Side-chain swaps in a minibinder against an AbiEi family antitoxin domain

A protein surface that mixes hydrophobic and charged side chains poses a chemical problem: a partner has to cover the nonpolar groups without stranding charges away from water. The site studied here was such a surface, formed by helices and loops of a type IV toxin-antitoxin system AbiEi family antitoxin domain-containing protein from Eubacteriales. Structures and binding changes alike were computed, not measured, with each outcome reflecting a model's assessment of the interface.

Target sequence: YEWQSEDVISDAVIINKLYPDAIICMDSALYFYDYTERAPGAWHLAVNKNSSKSRFKIDYPKLKIYYIVEKYLKIGISETEFEGQVLRIYNREKTICDIIRYEKKMDKEVFNKAIRSYATDSNKNVGRLIEYAKLMNVEKKTKMVMGMWM

Starting minibinder, 69 residues: NRRRRRRRRRREVQKAAAVILLQGAKNGEDEDVVYAKILKVFKKSGMSDKEFVKVYVQAILLVEKILAQ

The starting binder engaged mainly through its third helix. Its Phe52, Val53, Tyr56 and Val57 covered a patch made of target Ile9, Ile14, Leu18, Ile58 and Tyr60, while its Arg10 and Glu64 formed salt bridges with target Glu6 and Lys17, respectively. A script chose the swaps and applied them to the best design so far.

The first design changed binder glutamine 58 to arginine, in helix 3, and this was predicted to help binding. Glutamine had rested against target Ile9. Arginine kept that contact and added a salt bridge to target Asp7, suggesting that a long, positive side chain suited this acidic loop. The swap was carried forward.

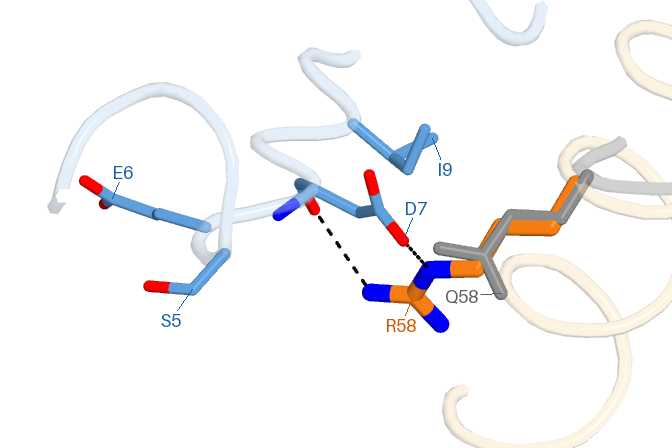
Glutamine 58 to arginine, with the old side chain in gray, the new one in orange, and target Ser5, Glu6, Asp7 and Ile9 in blue. Throughout, dashed lines are the polar contacts of just the one model drawn; the discussion ignores those that don't recur across predictions.

Relative to the best design so far, lysine 50 to arginine, early in binder helix 3, made the modelled interaction neither stronger nor weaker. Both side chains lay against target Tyr60, and both carry a positive charge on a flexible stem. Lysine was retained.

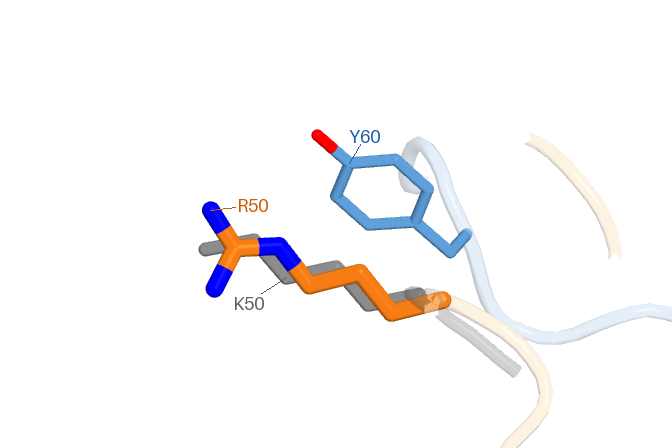
Lysine 50 to arginine, beside target Tyr60.

The predicted consequence of changing phenylalanine 42 to tyrosine, in binder helix 2, was preserved binding. Phenylalanine had touched target Ile58 in the starting model but had no consistent partner in the best design so far. Tyrosine reached Ile58 without evident benefit and was not kept.

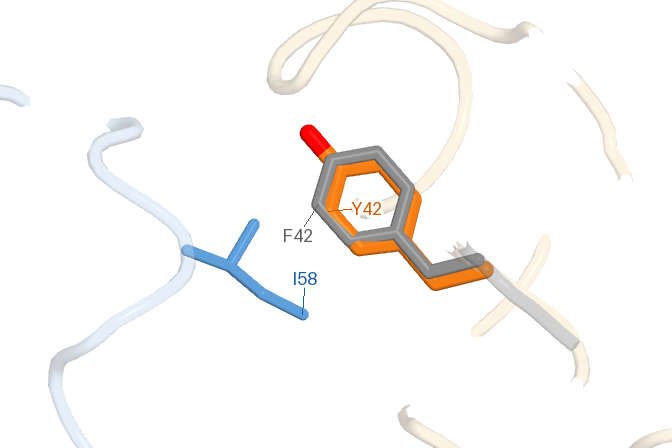
Phenylalanine 42 to tyrosine, beside target Ile58.

Valine 53 to tryptophan, when placed in binder helix 3, shifted predicted binding very unfavorably. Valine had nestled among target Ile14, Leu18 and Tyr60, whereas the variant could not be placed reliably on the target. The indole ring was probably too large for that space, and valine stayed.

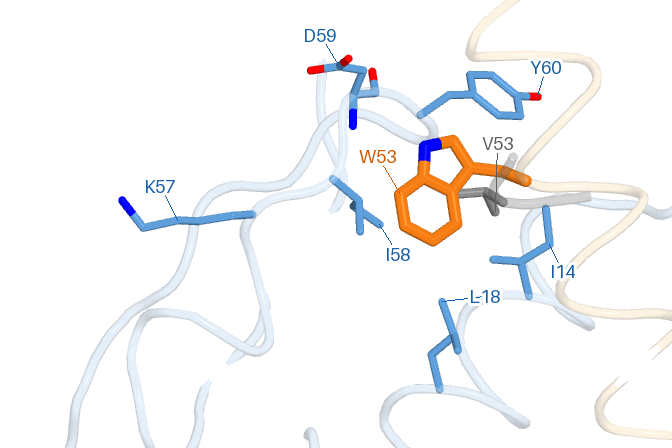
Valine 53 to tryptophan, with target Ile14, Leu18, Lys57, Ile58, Asp59 and Tyr60.

The next design changed lysine 65 to arginine, late in binder helix 3, and this did not appreciably alter computed binding. Neither side chain made a lasting contact with the target, so the guanidinium group apparently had nothing to engage. The swap was set aside.

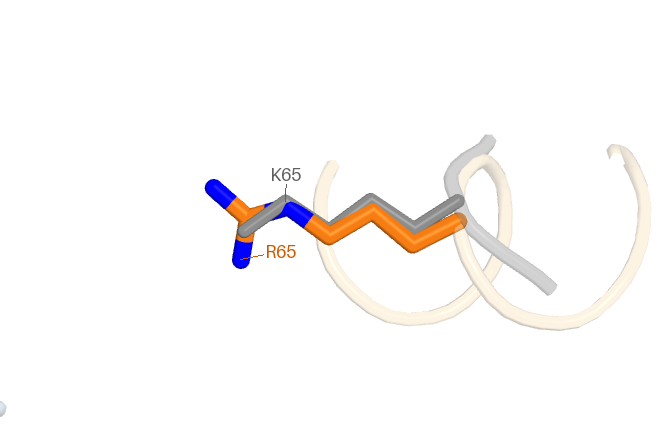
Lysine 65 to arginine, with no target residue near enough to be drawn.

Compared with the best design so far, aspartate 49 to asparagine, in binder helix 3, left the predicted interaction about as strong. Asparagine kept the contact with target Ile58 but lost aspartate's hydrogen bond to the backbone of target Asp59. Binder Tyr35 also parted from target Arg55. Neither lost contact seemed essential, although aspartate was retained.

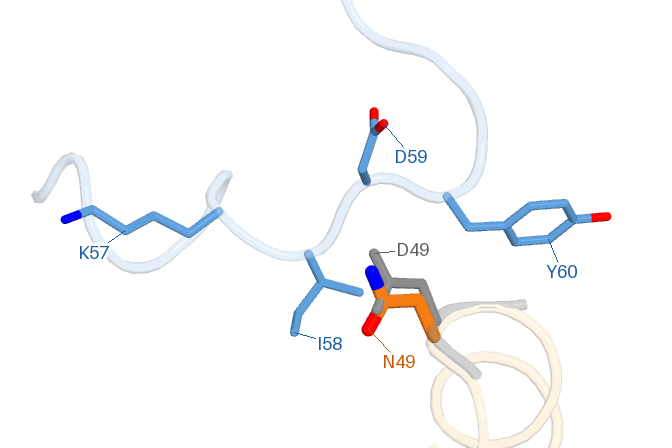
Aspartate 49 to asparagine, with target Lys57, Ile58, Asp59 and Tyr60.

The computed result of changing phenylalanine 42 to alanine, in binder helix 2, was essentially unchanged binding. Neither residue held a steady contact with the target. Since removing the ring mattered as little as adding a hydroxyl, this position probably contributed little to the interface. Phenylalanine remained.

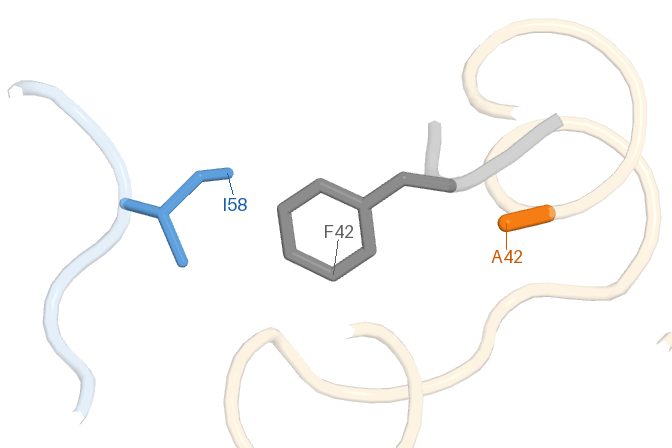
Phenylalanine 42 to alanine, near target Ile58.

Valine 53 to phenylalanine, introduced into binder helix 3, moved predicted binding sharply downward. Valine's contacts with target Ile14, Leu18 and Tyr60 gave way to a complex with no dependable arrangement. As with tryptophan, hydrophobic character apparently could not make up for excess bulk, and the swap was dropped.

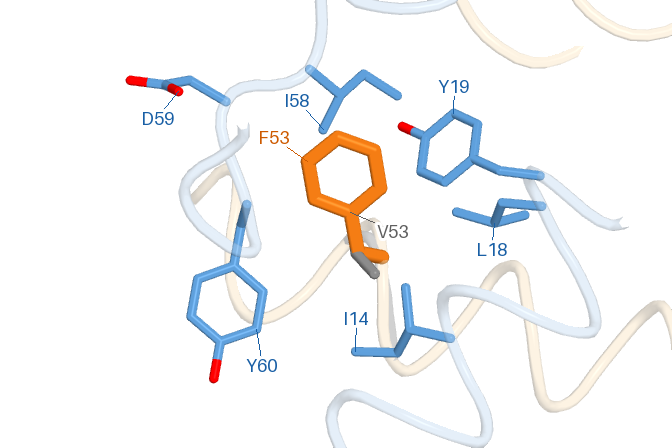
Valine 53 to phenylalanine, laid onto the earlier design's pose, with target Ile14, Leu18, Tyr19, Ile58, Asp59 and Tyr60.

Another design changed lysine 50 to leucine, in binder helix 3, and was predicted to hurt binding. Leucine still lay against target Tyr60, so the contacts did not explain the loss. Because arginine had been tolerated, length or positive charge may have mattered here. Lysine stayed.

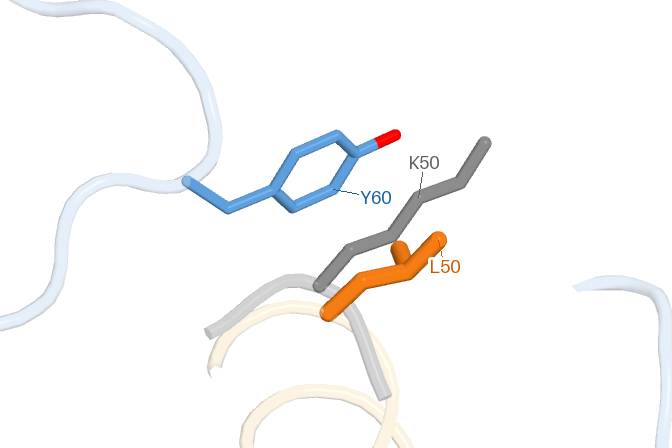
Lysine 50 to leucine, beside target Tyr60.

Relative to the best design so far, aspartate 32 to glutamine and tyrosine 35 to tryptophan in binder helix 2, together with isoleucine 60 to phenylalanine in helix 3, made the modelled interaction far weaker. Beforehand, the aspartate had grazed target Ser52, the tyrosine had met target Arg55, and the isoleucine had leaned on target Lys17. Afterward, the binder's placement was uncertain. Larger rings may have crowded the interface, but no single swap could be blamed, and none was kept.

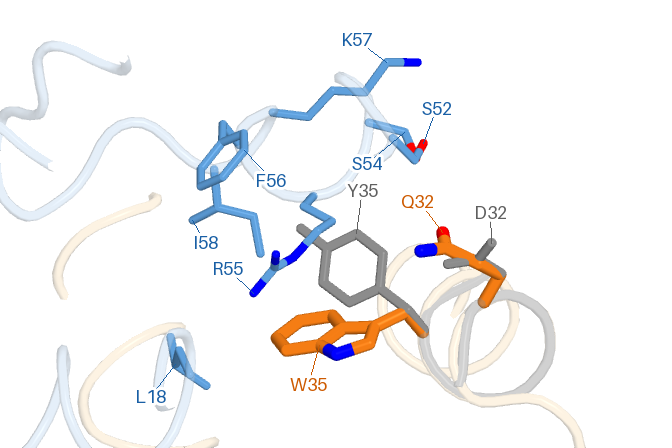
Tyrosine 35 to tryptophan and aspartate 32 to glutamine, laid onto the earlier design's pose, with target Leu18, Ser52, Ser54, Arg55, Phe56, Lys57 and Ile58.

The predicted consequence of changing leucine 61 to isoleucine, in binder helix 3, was strengthened binding. Both isomers touched target Lys17, leaving the gain unexplained by contacts. Branching nearer the backbone may have fitted the lysine's hydrocarbon stem better. Ile61 joined Arg58 in the best design so far.

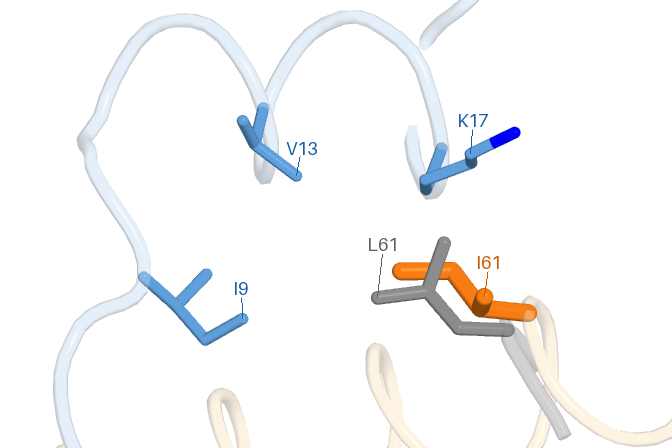
Leucine 61 to isoleucine, with target Ile9, Val13 and Lys17.

Phenylalanine 52 to asparagine, when placed in binder helix 3, shifted computed binding very unfavorably. The ring had covered target Ile58, whereas asparagine found no stable partner. The binder moved, its Leu39 and Asp49 both left Ile58, and the hydrogen bond from its Asp49 to the target Asp59 backbone disappeared. The ring therefore seemed to seat this whole region in a way that a small polar group could not, and it was retained.

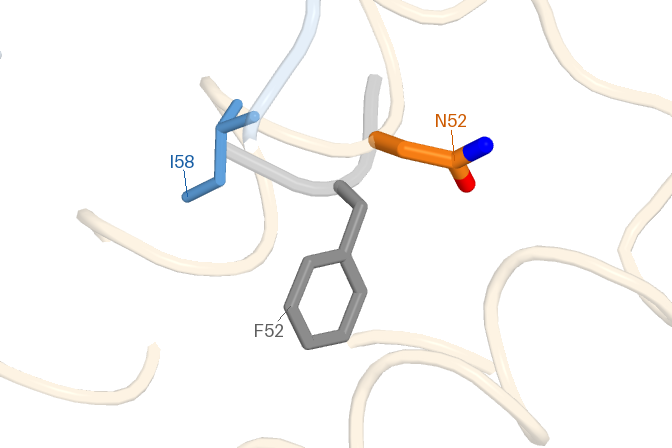
Phenylalanine 52 to asparagine, near target Ile58.

The following design changed valine 53 to isoleucine, in binder helix 3, and this was expected to impair binding. In the best design so far, valine touched target Ile14, Ile58 and Tyr60. Isoleucine kept these and also reached target Leu18, so broader contact did not mean a better fit. The loss was milder than with the aromatic residues, consistent with a tight space that penalized even one extra carbon. Valine stayed.

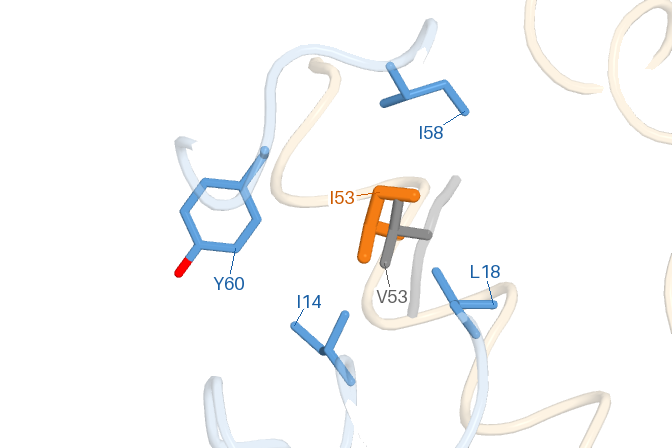
Valine 53 to isoleucine, with target Ile14, Leu18, Ile58 and Tyr60.

Against the best design so far, tyrosine 35 to alanine in binder helix 2, combined with lysine 50 to serine and valine 53 to isoleucine in helix 3, made the predicted interaction much weaker. The tyrosine had only brushed target Ser54, Arg55 and Ile58, the lysine had met target Tyr60, and the valine had sat in the hydrophobic patch. The variant had no trustworthy bound position. Isoleucine alone had cost less, so one or both shortened side chains probably added to the loss. All three swaps were discarded.

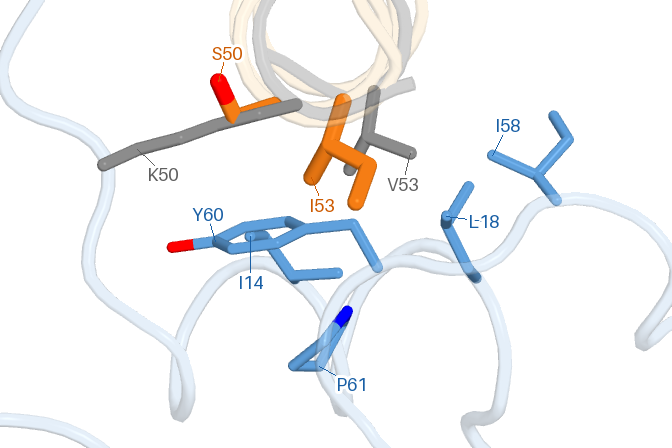
Valine 53 to isoleucine and lysine 50 to serine, laid onto the earlier design's pose, with target Ile14, Leu18, Ile58, Tyr60 and Pro61.

The modelled result of changing lysine 54 to histidine, in binder helix 3, was preserved binding. Lysine had touched target Ile9. Histidine lay against target Val8, Ile9 and Tyr60 and hydrogen bonded to the Ile9 backbone, but binder Val53 lost contact with target Ile58. These changes may have offset each other, and lysine was retained.

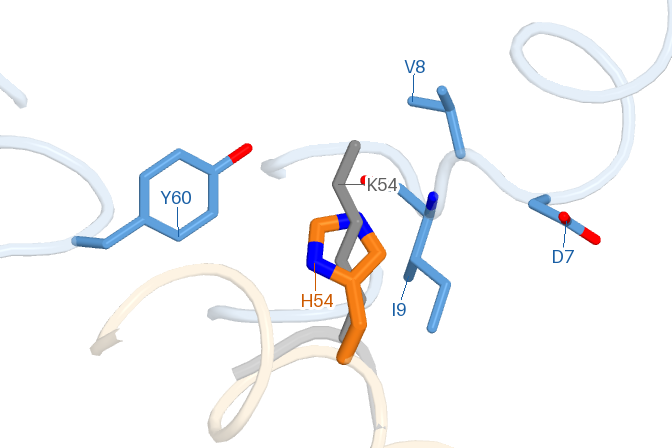
Lysine 54 to histidine, with target Asp7, Val8, Ile9 and Tyr60.

Glutamate 64 to alanine, placed late in binder helix 3, lowered predicted binding greatly. Glutamate had formed a salt bridge with target Lys17, and without it the model settled on no convincing complex. The charge pair may have anchored this end of the helix. The swap was rejected.

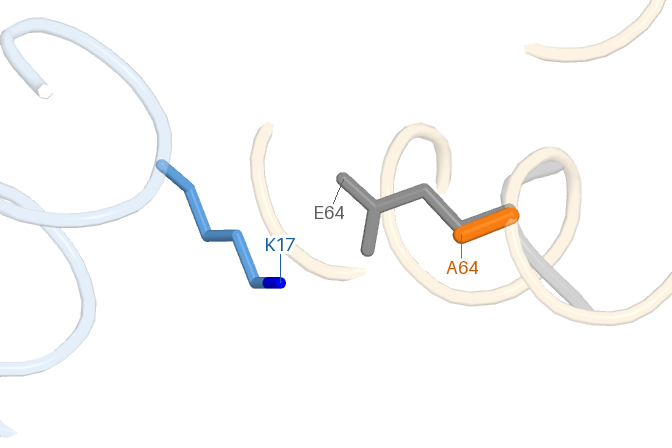
Glutamate 64 to alanine, laid onto the earlier design's pose, beside target Lys17.

A further design combined valine 57 to alanine, arginine 58 to lysine and glutamate 64 to tryptophan, all in binder helix 3, and was predicted to hurt binding severely. The valine had contacted target Ile9, Ile14, Lys17 and Leu18. The arginine had lain along target Asp7 and Ile9 while hydrogen bonding to the target Glu6 backbone, and the glutamate had paired with Lys17. The variant could not be positioned with confidence and was dropped. Losing the glutamate might have sufficed, so the cost of the other swaps remained unknown.

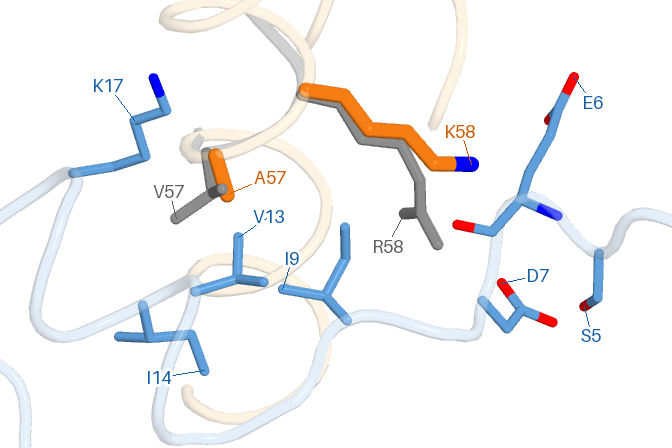
Valine 57 to alanine and arginine 58 to lysine, laid onto the earlier design's pose, with target Ser5, Glu6, Asp7, Ile9, Val13, Ile14 and Lys17.

Relative to the best design so far, glutamate 64 to glutamine, in binder helix 3, made the computed interaction far weaker. Glutamine nearly matches glutamate in shape but cannot form the salt bridge with target Lys17, and again no reliable complex emerged. Together with the alanine design, this pointed to negative charge as the property needed. Glutamate stayed.

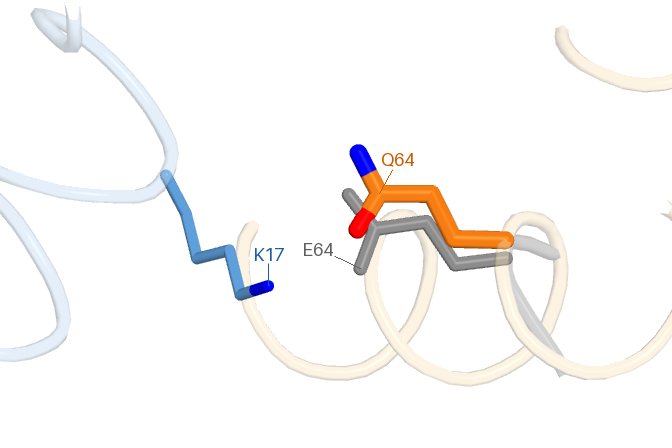
Glutamate 64 to glutamine, laid onto the earlier design's pose, beside target Lys17.

The predicted consequence of combining lysine 50 to arginine, lysine 54 to histidine and tyrosine 56 to tryptophan, all in binder helix 3, was strengthened binding. Arginine kept lysine's contact with target Tyr60 and added a hydrogen bond to it. Histidine extended the contact with target Ile9 to Val8 and Tyr60 and bonded to the Ile9 backbone. Tryptophan spanned target Leu18 and Ile58, where tyrosine had reached only Leu18, perhaps compensating as binder Val53 again left Ile58. The first two swaps had each been neutral earlier, but tryptophan was never tested alone, so the gain could be assigned only to the set. All three were kept.

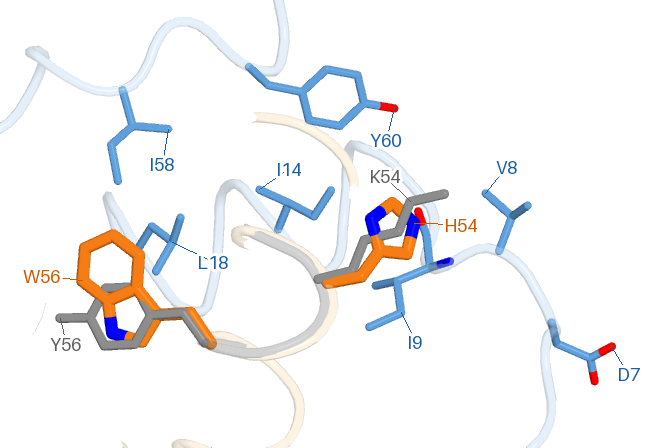
Lysine 54 to histidine and tyrosine 56 to tryptophan, with target Asp7, Val8, Ile9, Ile14, Leu18, Ile58 and Tyr60.

That design was the best overall, differing from the start by binder Arg50, His54, Trp56, Arg58 and Ile61. Its interface was modelled with confidence, and its predicted binding was far better than that of the starting design.

Final minibinder: NRRRRRRRRRREVQKAAAVILLQGAKNGEDEDVVYAKILKVFKKSGMSDREFVHVWVRAIILVEKILAQ

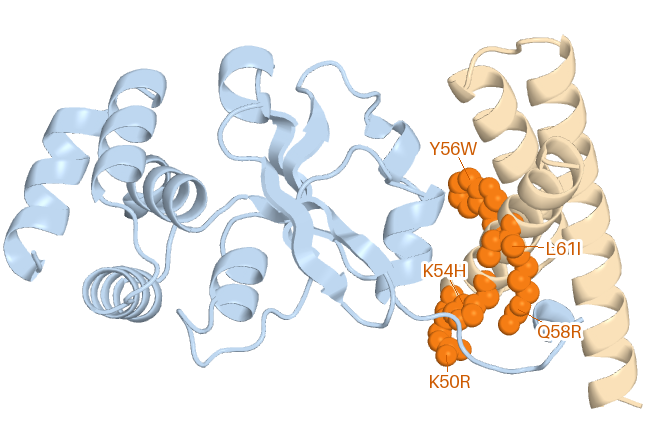
The whole final complex, with the target in pale blue, the binder in pale orange, and side chains that differ from the start as orange spheres.

Overall, the predictions favored a helix with a closely fitted hydrophobic center and polar partners around it. The clearest preferences in the binder were a compact valine at position 53 among target Ile14, Leu18 and Tyr60, a large nonpolar group such as Phe52 against target Ile58, and a negative charge at position 64 opposite target Lys17. Binder Val57 also sat centrally, though it was never varied alone. Arginine was favored at binder position 58, beside the target's acidic loop, and isoleucine at 61, although that residue had no steady contact in the final model. Binder Arg50, His54 and Trp56 were favored as a group, while positions 42 and 65 were indifferent to the swaps tried. The predictions argued against enlarging binder Val53, making position 52 small and polar, neutralizing Glu64, or trading the long, positive side chain at position 50 for leucine.